Interviewer: What surface does this antibody Fv cover on its target, tubulin-specific chaperone A from an arthropod?

Designer: A helical face, rich in charged side chains with hydrophobic ones among them. Every structure and outcome here is an in silico prediction, with binding judged from a modelled interface rather than measured.

Interviewer: We number sequentially along each chain. The target sequence is: MADARIRQLKIKTGIVKRLTKEKSVYEKEVEVEKERMAKMKDTGKDEHTLKRQEEVIQDTAQMVPHCQKGILAAYNDLKEVLESVPDLAEKEDRACQI

The starting heavy and light chains are: VH: QVQLVQSGAEVKKPGSSVKVSCKASGYTFTPYPTSWVRQAPGQGLEYLGYINPVAKETNYNEKFKGRVTITADKSTSTAYMELSSLRSEDTAVYYCARLEEGLGYMTGLDVWGQGTMVTVSS VL: DVVMTQSPLSLPVTLGQPASISCRSSQSLLFLDGNNYLNWFQQRPGQSPRRLIYKASNRASGVPDRFSGSGSGTDFTLKISRVEAEDVGVYYCMQSFEEILTFGQGTKLEIK

Co-folded model of the target and the binder:
Amino acid sequence: MADARIRQLKIKTGIVKRLTKEKSVYEKEVEVEKERMAKMKDTGKDEHTLKRQEEVIQDTAQMVPHCQKGILAAYNDLKEVLESVPDLAEKEDRACQI
Amino acid sequence: QVQLVQSGAEVKKPGSSVKVSCKASGYTFTPYPTSWVRQAPGQGLEYLGYINPVAKETNYNEKFKGRVTITADKSTSTAYMELSSLRSEDTAVYYCARLEEGLGYMTGLDVWGQGTMVTVSS
Amino acid sequence: DVVMTQSPLSLPVTLGQPASISCRSSQSLLFLDGNNYLNWFQQRPGQSPRRLIYKASNRASGVPDRFSGSGSGTDFTLKISRVEAEDVGVYYCMQSFEEILTFGQGTKLEIK
Repeated sequence: MADARIRQLKIKTGIVKRLTKEKSVYEKEVEVEKERMAKMKDTGKDEHTLKRQEEVIQDTAQMVPHCQKGILAAYNDLKEVLESVPDLAEKEDRACQI
Repeated sequence: QVQLVQSGAEVKKPGSSVKVSCKASGYTFTPYPTSWVRQAPGQGLEYLGYINPVAKETNYNEKFKGRVTITADKSTSTAYMELSSLRSEDTAVYYCARLEEGLGYMTGLDVWGQGTMVTVSS
Repeated sequence: DVVMTQSPLSLPVTLGQPASISCRSSQSLLFLDGNNYLNWFQQRPGQSPRRLIYKASNRASGVPDRFSGSGSGTDFTLKISRVEAEDVGVYYCMQSFEEILTFGQGTKLEIK
């Protein structure tokens, strides 16, 4: 029946919510690390220290598109479930309006 | 090399608390949730819960909710599990384990700590 | 909670012979992405568990090819094509479909 689909709907919705929150945390962390790098340049930190900080920024920044890909995948799967269980479509339409 | 190193064995009295540490090395700590699993002597594996250090999100097995607290310190790449109101049936080896990158909990436990024996006796 | 049930719980095997362990879940582990979120672990005496199989049939890095996993939905199997002495230990299945992970009771493999 729809019981298994409702269970997967709950799991997918949870994944979307978690990845959306994680994406925003990574976006904030990228800005914090860029500000830290600007302070390092202002205080004359050596090239090795600046290179390490750039690596931190890169590592953190790559998590943003990674989260976005996961969000999109979970959202597309969620749409398919909603089309098979019309009673729940209204709830998830609001979630889709990021 | 990817590894999880746990704190040493503990002997505790009933009613007290224990806090076990789990230090990660050889990988970027933040993207991976850390889970805790215990094993009573001669028994199977029992899941306690996890922490996702990105959002400081925790989720606990209902059996232990109210007694377990899982935390993480990103600056030291260390996760902690605290179990309060200890009973003799809490005597077990406590493991930390990494949830593999991806959808987190859905990818399984790919790296395990060496275990920490916690003995609760009067 | 998703209940995981293993059989047999005790498995005496002659060296060089095949072994097979069954795991059944109380709910389907087949997700919308087409994967079954079922894992197999080996715990040798005195050691931490070690992951053997993830997503029902994928061998973890460094796991010998004599180990294989199969199954879908609620019924899963771990096979060892030729049991070796170092395979002694307890084997667990685990679902990673839900956030609170649950394990089977374990299957103790012994050399007879």

What comes of changing heavy Val54 to Leu and heavy Leu103 to Ile?

Designer: That design underperforms the start in silico. Neither is placed reliably on the target, so contacts cannot say why.

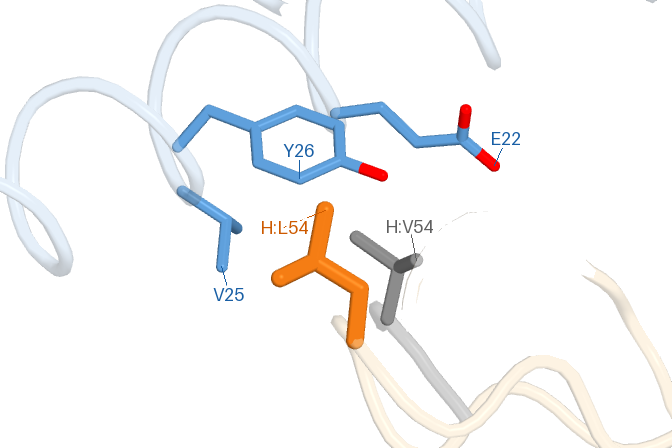
Heavy Val54 to Leu near target Glu22, Val25 and Tyr26, with the old side chain gray, the new one orange and target residues blue. Here and below, any dashes link polar atoms that lie close in one sampled model; some don't hold up in repeat predictions, and the text doesn't count them.

Interviewer: And heavy Asn52 to Arg?

Designer: It is predicted to strengthen binding greatly, and this design becomes the parent sequence for further changes. The antibody now takes a well-defined position, with heavy Arg52 in CDR-H2 against target Arg18. Both are positive, but arginines can stack their flat guanidinium groups, which may offset the repulsion.

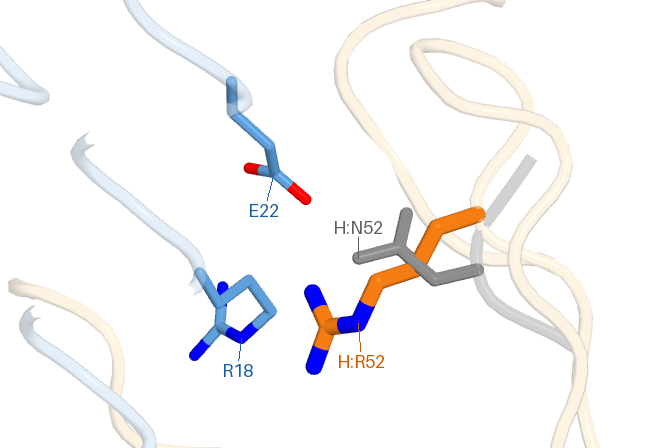
Heavy Asn52 to Arg, with target Arg18 and Glu22.

Interviewer: What about heavy Thr28 to Ile with heavy Gly104 to Ile?

Designer: The pair is expected to hurt badly. In the parent sequence, heavy Thr28 hydrogen-bonds to target Asp59, and heavy Gly104 makes a backbone hydrogen bond to target Arg18. Afterwards the whole placement is uncertain. Isoleucine lacks threonine's hydroxyl and may crowd the glycine site; either could be responsible.

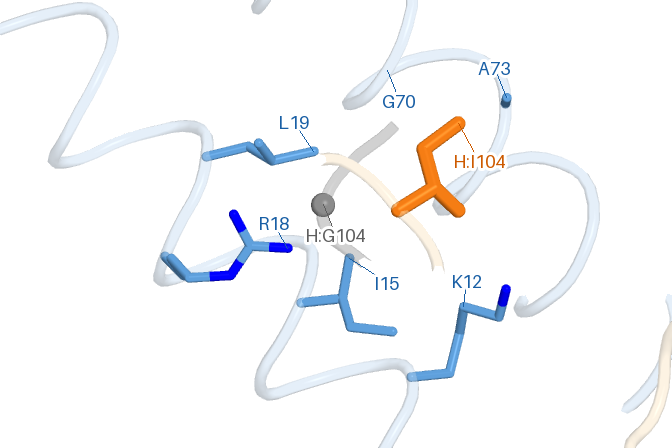
Heavy Gly104 to Ile, with target Ile15, Arg18 and Leu19.

Interviewer: Heavy Leu103 to Gly, together with light Leu32 to Ser?

Designer: This is predicted to weaken binding sharply. Heavy Leu103 in CDR-H3 rests against target Lys69 and Gly70, whereas glycine only grazes the surface. Light Ser32 hydrogen-bonds to target Gln8 and Lys12 but gives up leucine's packing against them and Val81. Lost packing is a plausible cause.

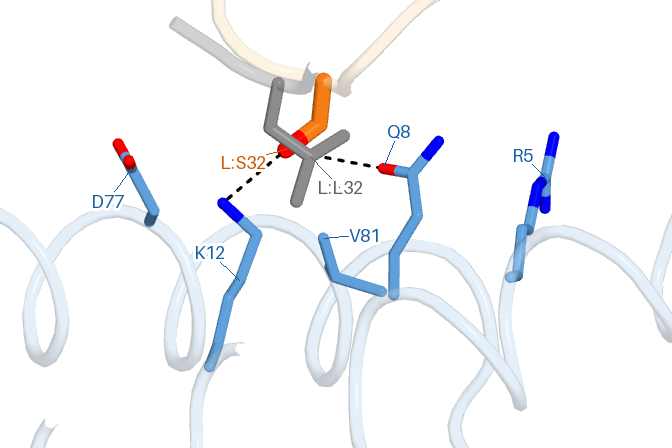
Light Leu32 to Ser, with target Gln8, Lys12 and Val81.

Interviewer: How does light Leu32 to Glu fare alone?

Designer: It underperforms by a wide margin in silico, and no dependable binding position remains. Its negative charge might be unwelcome near target Asp77, though that is only an inference.

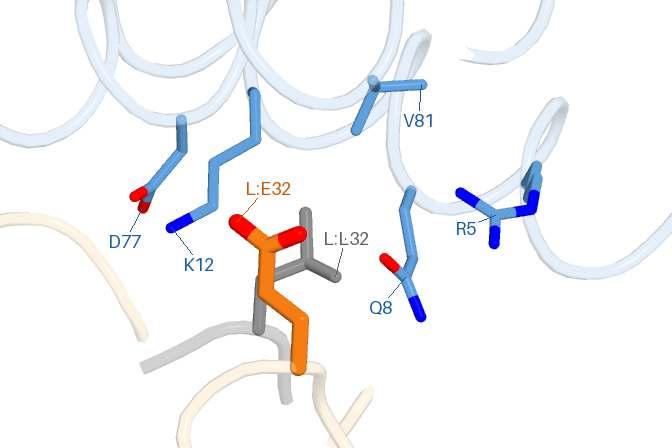
Light Leu32 to Glu, with target Lys12, Asp77 and Val81.

Interviewer: Heavy Ala55 to Tyr and light Leu32 to His?

Designer: Together they are predicted to diminish binding. Heavy Tyr55 reaches target Lys21, Glu22 and Val25, where alanine hardly brushes Lys21. Light His32, however, lies against target Lys12 and Asp77 and loses the backbone hydrogen bond to Gln8, which may outweigh the added contact.

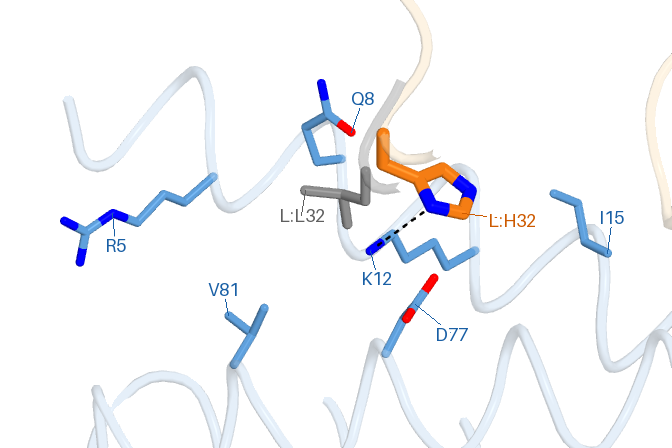
Light Leu32 to His, with target Gln8, Lys12 and Asp77.

Interviewer: What happens with heavy Val54 to Asn plus heavy Tyr105 to Trp?

Designer: They are expected to hurt considerably. Heavy Asn54 keeps valine's contacts with target Glu22, Val25 and Tyr26 and adds hydrogen bonds to Glu22. Heavy Trp105 touches target Ile11 and Ile15 but loses tyrosine's hydrogen bond to Lys12. That loss, or the cost of burying a polar amide, may exceed the gains.

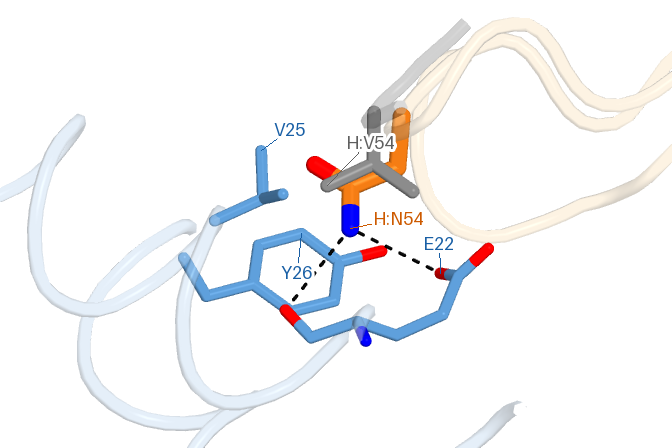
Heavy Val54 to Asn, with target Glu22, Val25 and Tyr26.

Interviewer: And heavy Leu103 to Arg?

Designer: The change is predicted to weaken binding. Arginine leaves target Lys69 and Gly70 for Ala73, perhaps because its charge sits poorly beside the lysine.

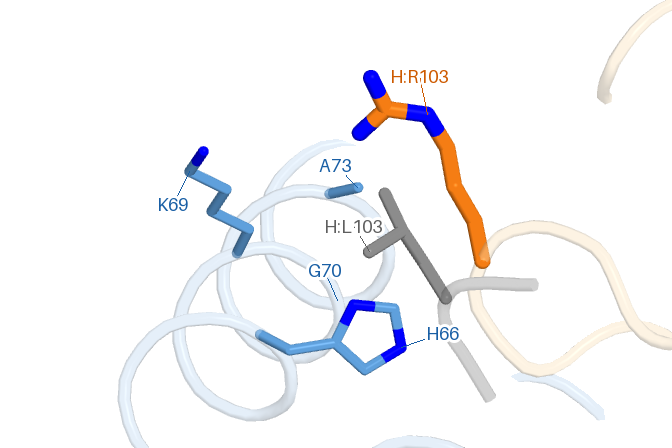
Heavy Leu103 to Arg, with target Lys69, Gly70 and Ala73.

Interviewer: What about heavy Leu103 to Tyr?

Designer: It underperforms in silico. Tyrosine keeps contact with target Lys69 and Gly70 and adds His66, so the contacts alone don't explain it. Leucine's shape may simply fit better.

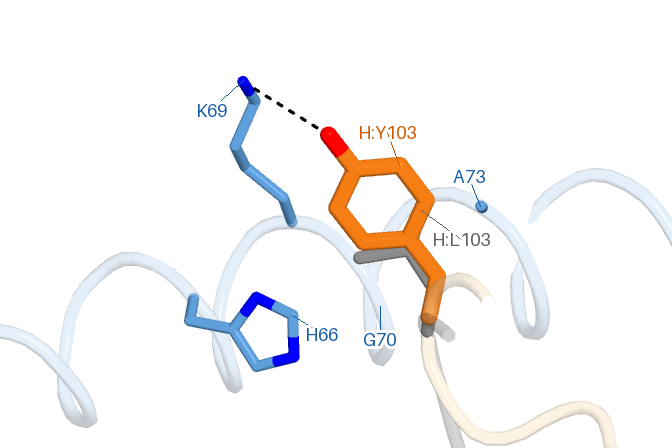
Heavy Leu103 to Tyr, with target His66, Lys69 and Gly70.

Interviewer: Heavy Pro31 to His with heavy Ala55 to Leu?

Designer: This pair is predicted to boost binding, and both enter the parent sequence. Where proline touches only target Met63, heavy His31 also reaches Tyr26 and Asp59. Heavy Leu55 lies along target Lys21 and Glu22, whose carbon stems can suit a hydrophobic neighbour. Heavy Glu101 also gains a salt bridge to target Arg18. Broader coverage probably helps, but neither change can be credited alone.

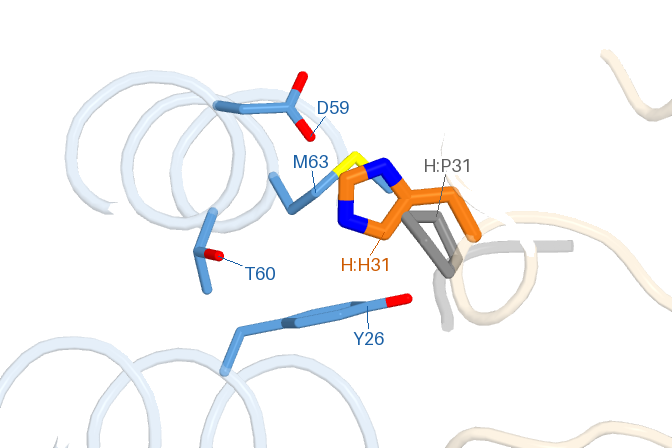
Heavy Pro31 to His, with target Tyr26, Asp59 and Met63.

Interviewer: How about heavy Leu55 to Phe and light Phe97 to Ile?

Designer: That design underperforms the new parent sequence severely in silico. Light Phe97 in CDR-L3 covers target Arg7, Gln8 and Ile11, while isoleucine makes no lasting contact. Heavy Phe55 adds target Val25, but the heavy Glu101 salt bridge goes. Losing the light-chain ring is a likely contributor.

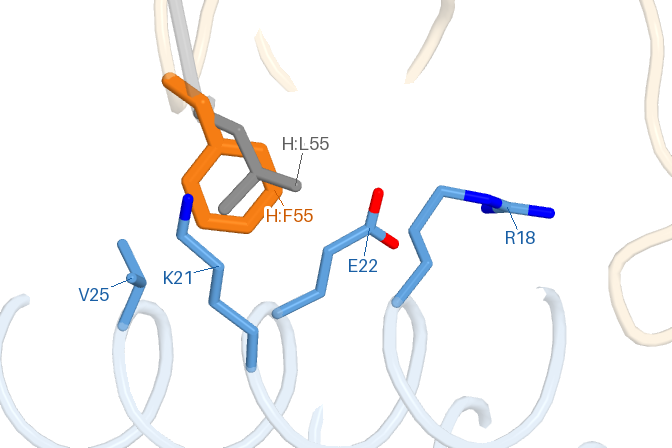
Heavy Leu55 to Phe, with target Lys21, Glu22 and Val25.

Interviewer: Heavy His31 to Arg and heavy Tyr105 to Asp?

Designer: Predicted binding is about level, so the parent sequence stays. Heavy Arg31 retains only target Met63, and heavy Asp105 lets go of target Lys12 and Ile15. The contacts don't show why these losses are tolerated.

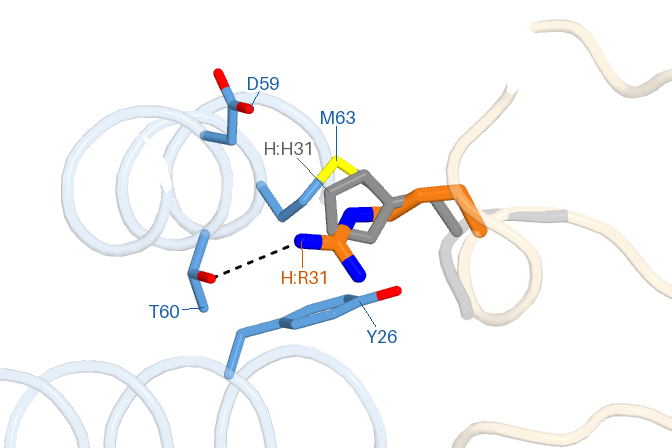
Heavy His31 to Arg, with target Tyr26, Asp59 and Met63.

Interviewer: What of heavy Leu103 to Ile with light Phe31 to Leu?

Designer: The combination is expected to hurt. Heavy Ile103 still meets target Lys69 and Gly70, while light Leu31 keeps target Ile11 and Lys12 but loses Gln8. Either isoleucine's different branching or the missing ring could matter.

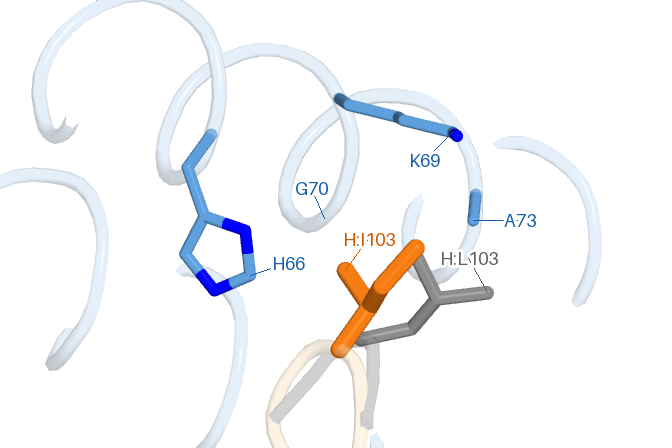
Heavy Leu103 to Ile, with target Lys69 and Gly70.

Interviewer: And light Glu98 to Trp?

Designer: It makes little difference in silico and is not kept. A salt bridge to target Arg7 gives way to packing against Arg7 and Ile11, apparently an even trade.

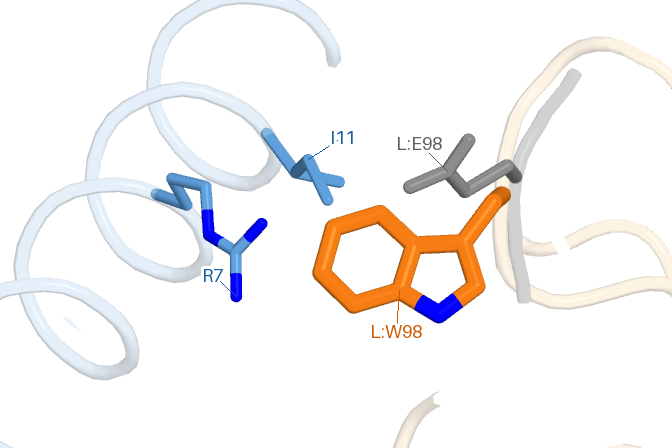
Light Glu98 to Trp, with target Arg7 and Ile11.

Interviewer: Heavy Tyr105 to Met, plus light Leu32 to Thr?

Designer: This design outperforms the parent sequence in silico and replaces it. Heavy Met105 keeps only target Ile15. Light Thr32 loses target Val81 but preserves the backbone bond to Gln8 and the packing against Gln8 and Lys12, adding hydrogen bonds to Lys12 and Asp77. Having both a methyl and a hydroxyl may suit this mixed patch, though threonine's share is not isolated.

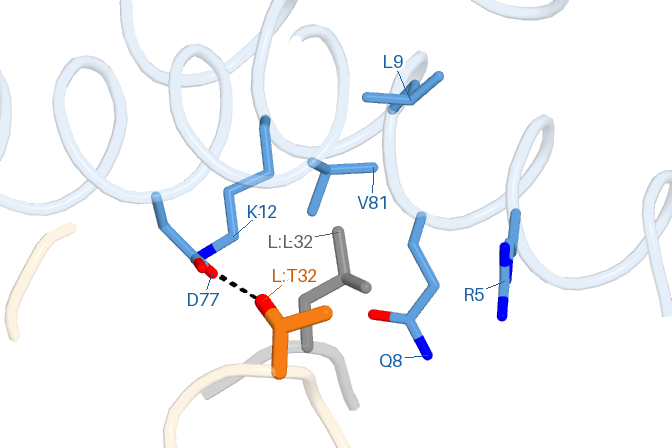
Light Leu32 to Thr, with target Gln8, Lys12 and Asp77.

Interviewer: What do light Leu30 to Arg and light Phe31 to Leu do?

Designer: They leave predicted binding essentially unchanged, and neither is carried forward. Light residue 30 bonds to target Gln8 through its backbone, which arginine preserves. Light Leu31 again loses Gln8, hinting that heavy Ile103 is the costlier half of the earlier pair, although the backgrounds differ.

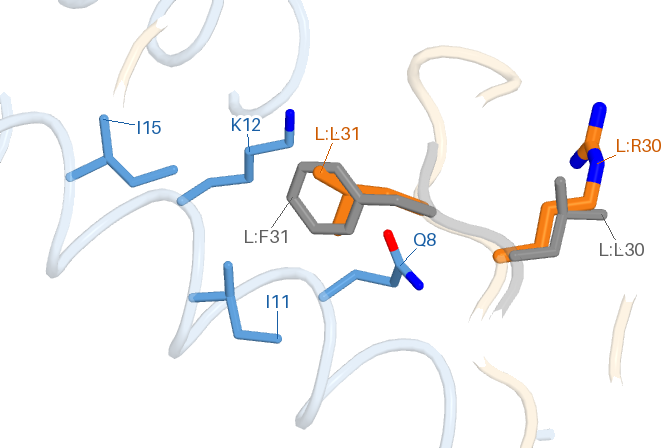
Light Phe31 to Leu and Leu30 to Arg, with target Gln8, Ile11 and Lys12.

Interviewer: Heavy Thr28 to Ala with heavy His31 to Lys?

Designer: They are predicted to diminish binding. Alanine cannot keep threonine's hydrogen bond to target Asp59, and lysine touches Met63 without Tyr26 or Asp59. Light Thr32 also loses its backbone bond to target Gln8. Any of these losses could contribute.

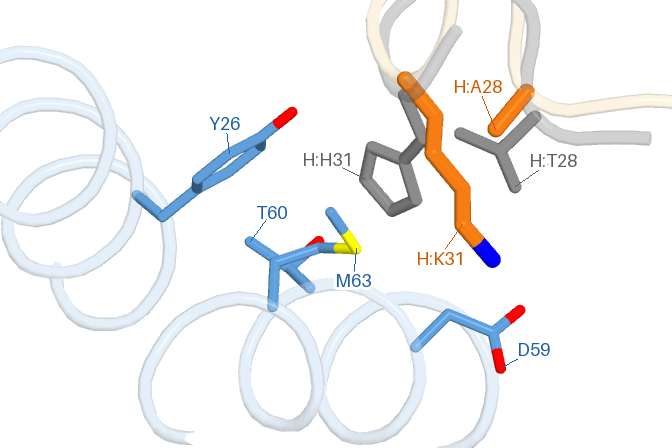
Heavy His31 to Lys and Thr28 to Ala, with target Tyr26, Asp59 and Met63.

Interviewer: Which design comes out best overall?

Designer: The one carrying heavy His31, Arg52, Leu55 and Met105 with light Thr32, which far outperforms the start in silico. Its sequence is: VH: QVQLVQSGAEVKKPGSSVKVSCKASGYTFTHYPTSWVRQAPGQGLEYLGYIRPVLKETNYNEKFKGRVTITADKSTSTAYMELSSLRSEDTAVYYCARLEEGLGMMTGLDVWGQGTMVTVSS VL: DVVMTQSPLSLPVTLGQPASISCRSSQSLLFTDGNNYLNWFQQRPGQSPRRLIYKASNRASGVPDRFSGSGSGTDFTLKISRVEAEDVGVYYCMQSFEEILTFGQGTKLEIK

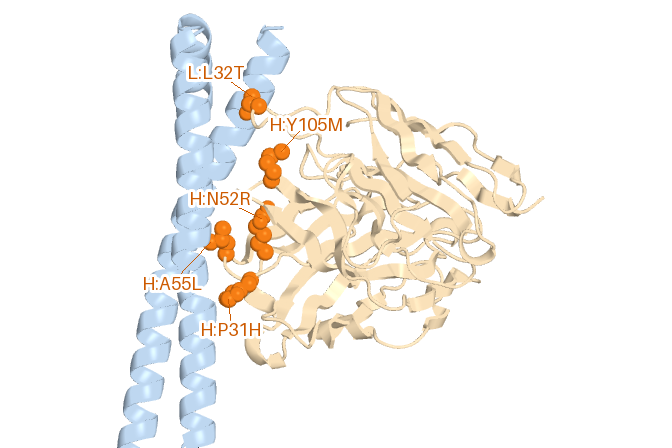
The whole final complex, with the target pale blue, the binder pale orange and side chains that differ from the start as orange spheres.

Interviewer: So what does this target want from a binder?

Designer: The predictions most clearly favor heavy Arg52 against target Arg18, and heavy Leu103 against Lys69 and Gly70. With less certainty, since the changes come in pairs, they favor heavy Thr28 and His31 around target Asp59, aliphatic heavy Val54 and Leu55 around Glu22, and tiny heavy Gly104 beside Arg18. On the light chain they favor aromatic Phe97 over target Arg7, Gln8 and Ile11, and a residue at 32 that both packs and hydrogen-bonds, as threonine does.

Light 30 and 98 and heavy 105 look more tolerant. The predictions argue against glutamate at light 32, against arginine or tyrosine at heavy 103, and against assuming that extra hydrogen bonds or bulk make a better fit.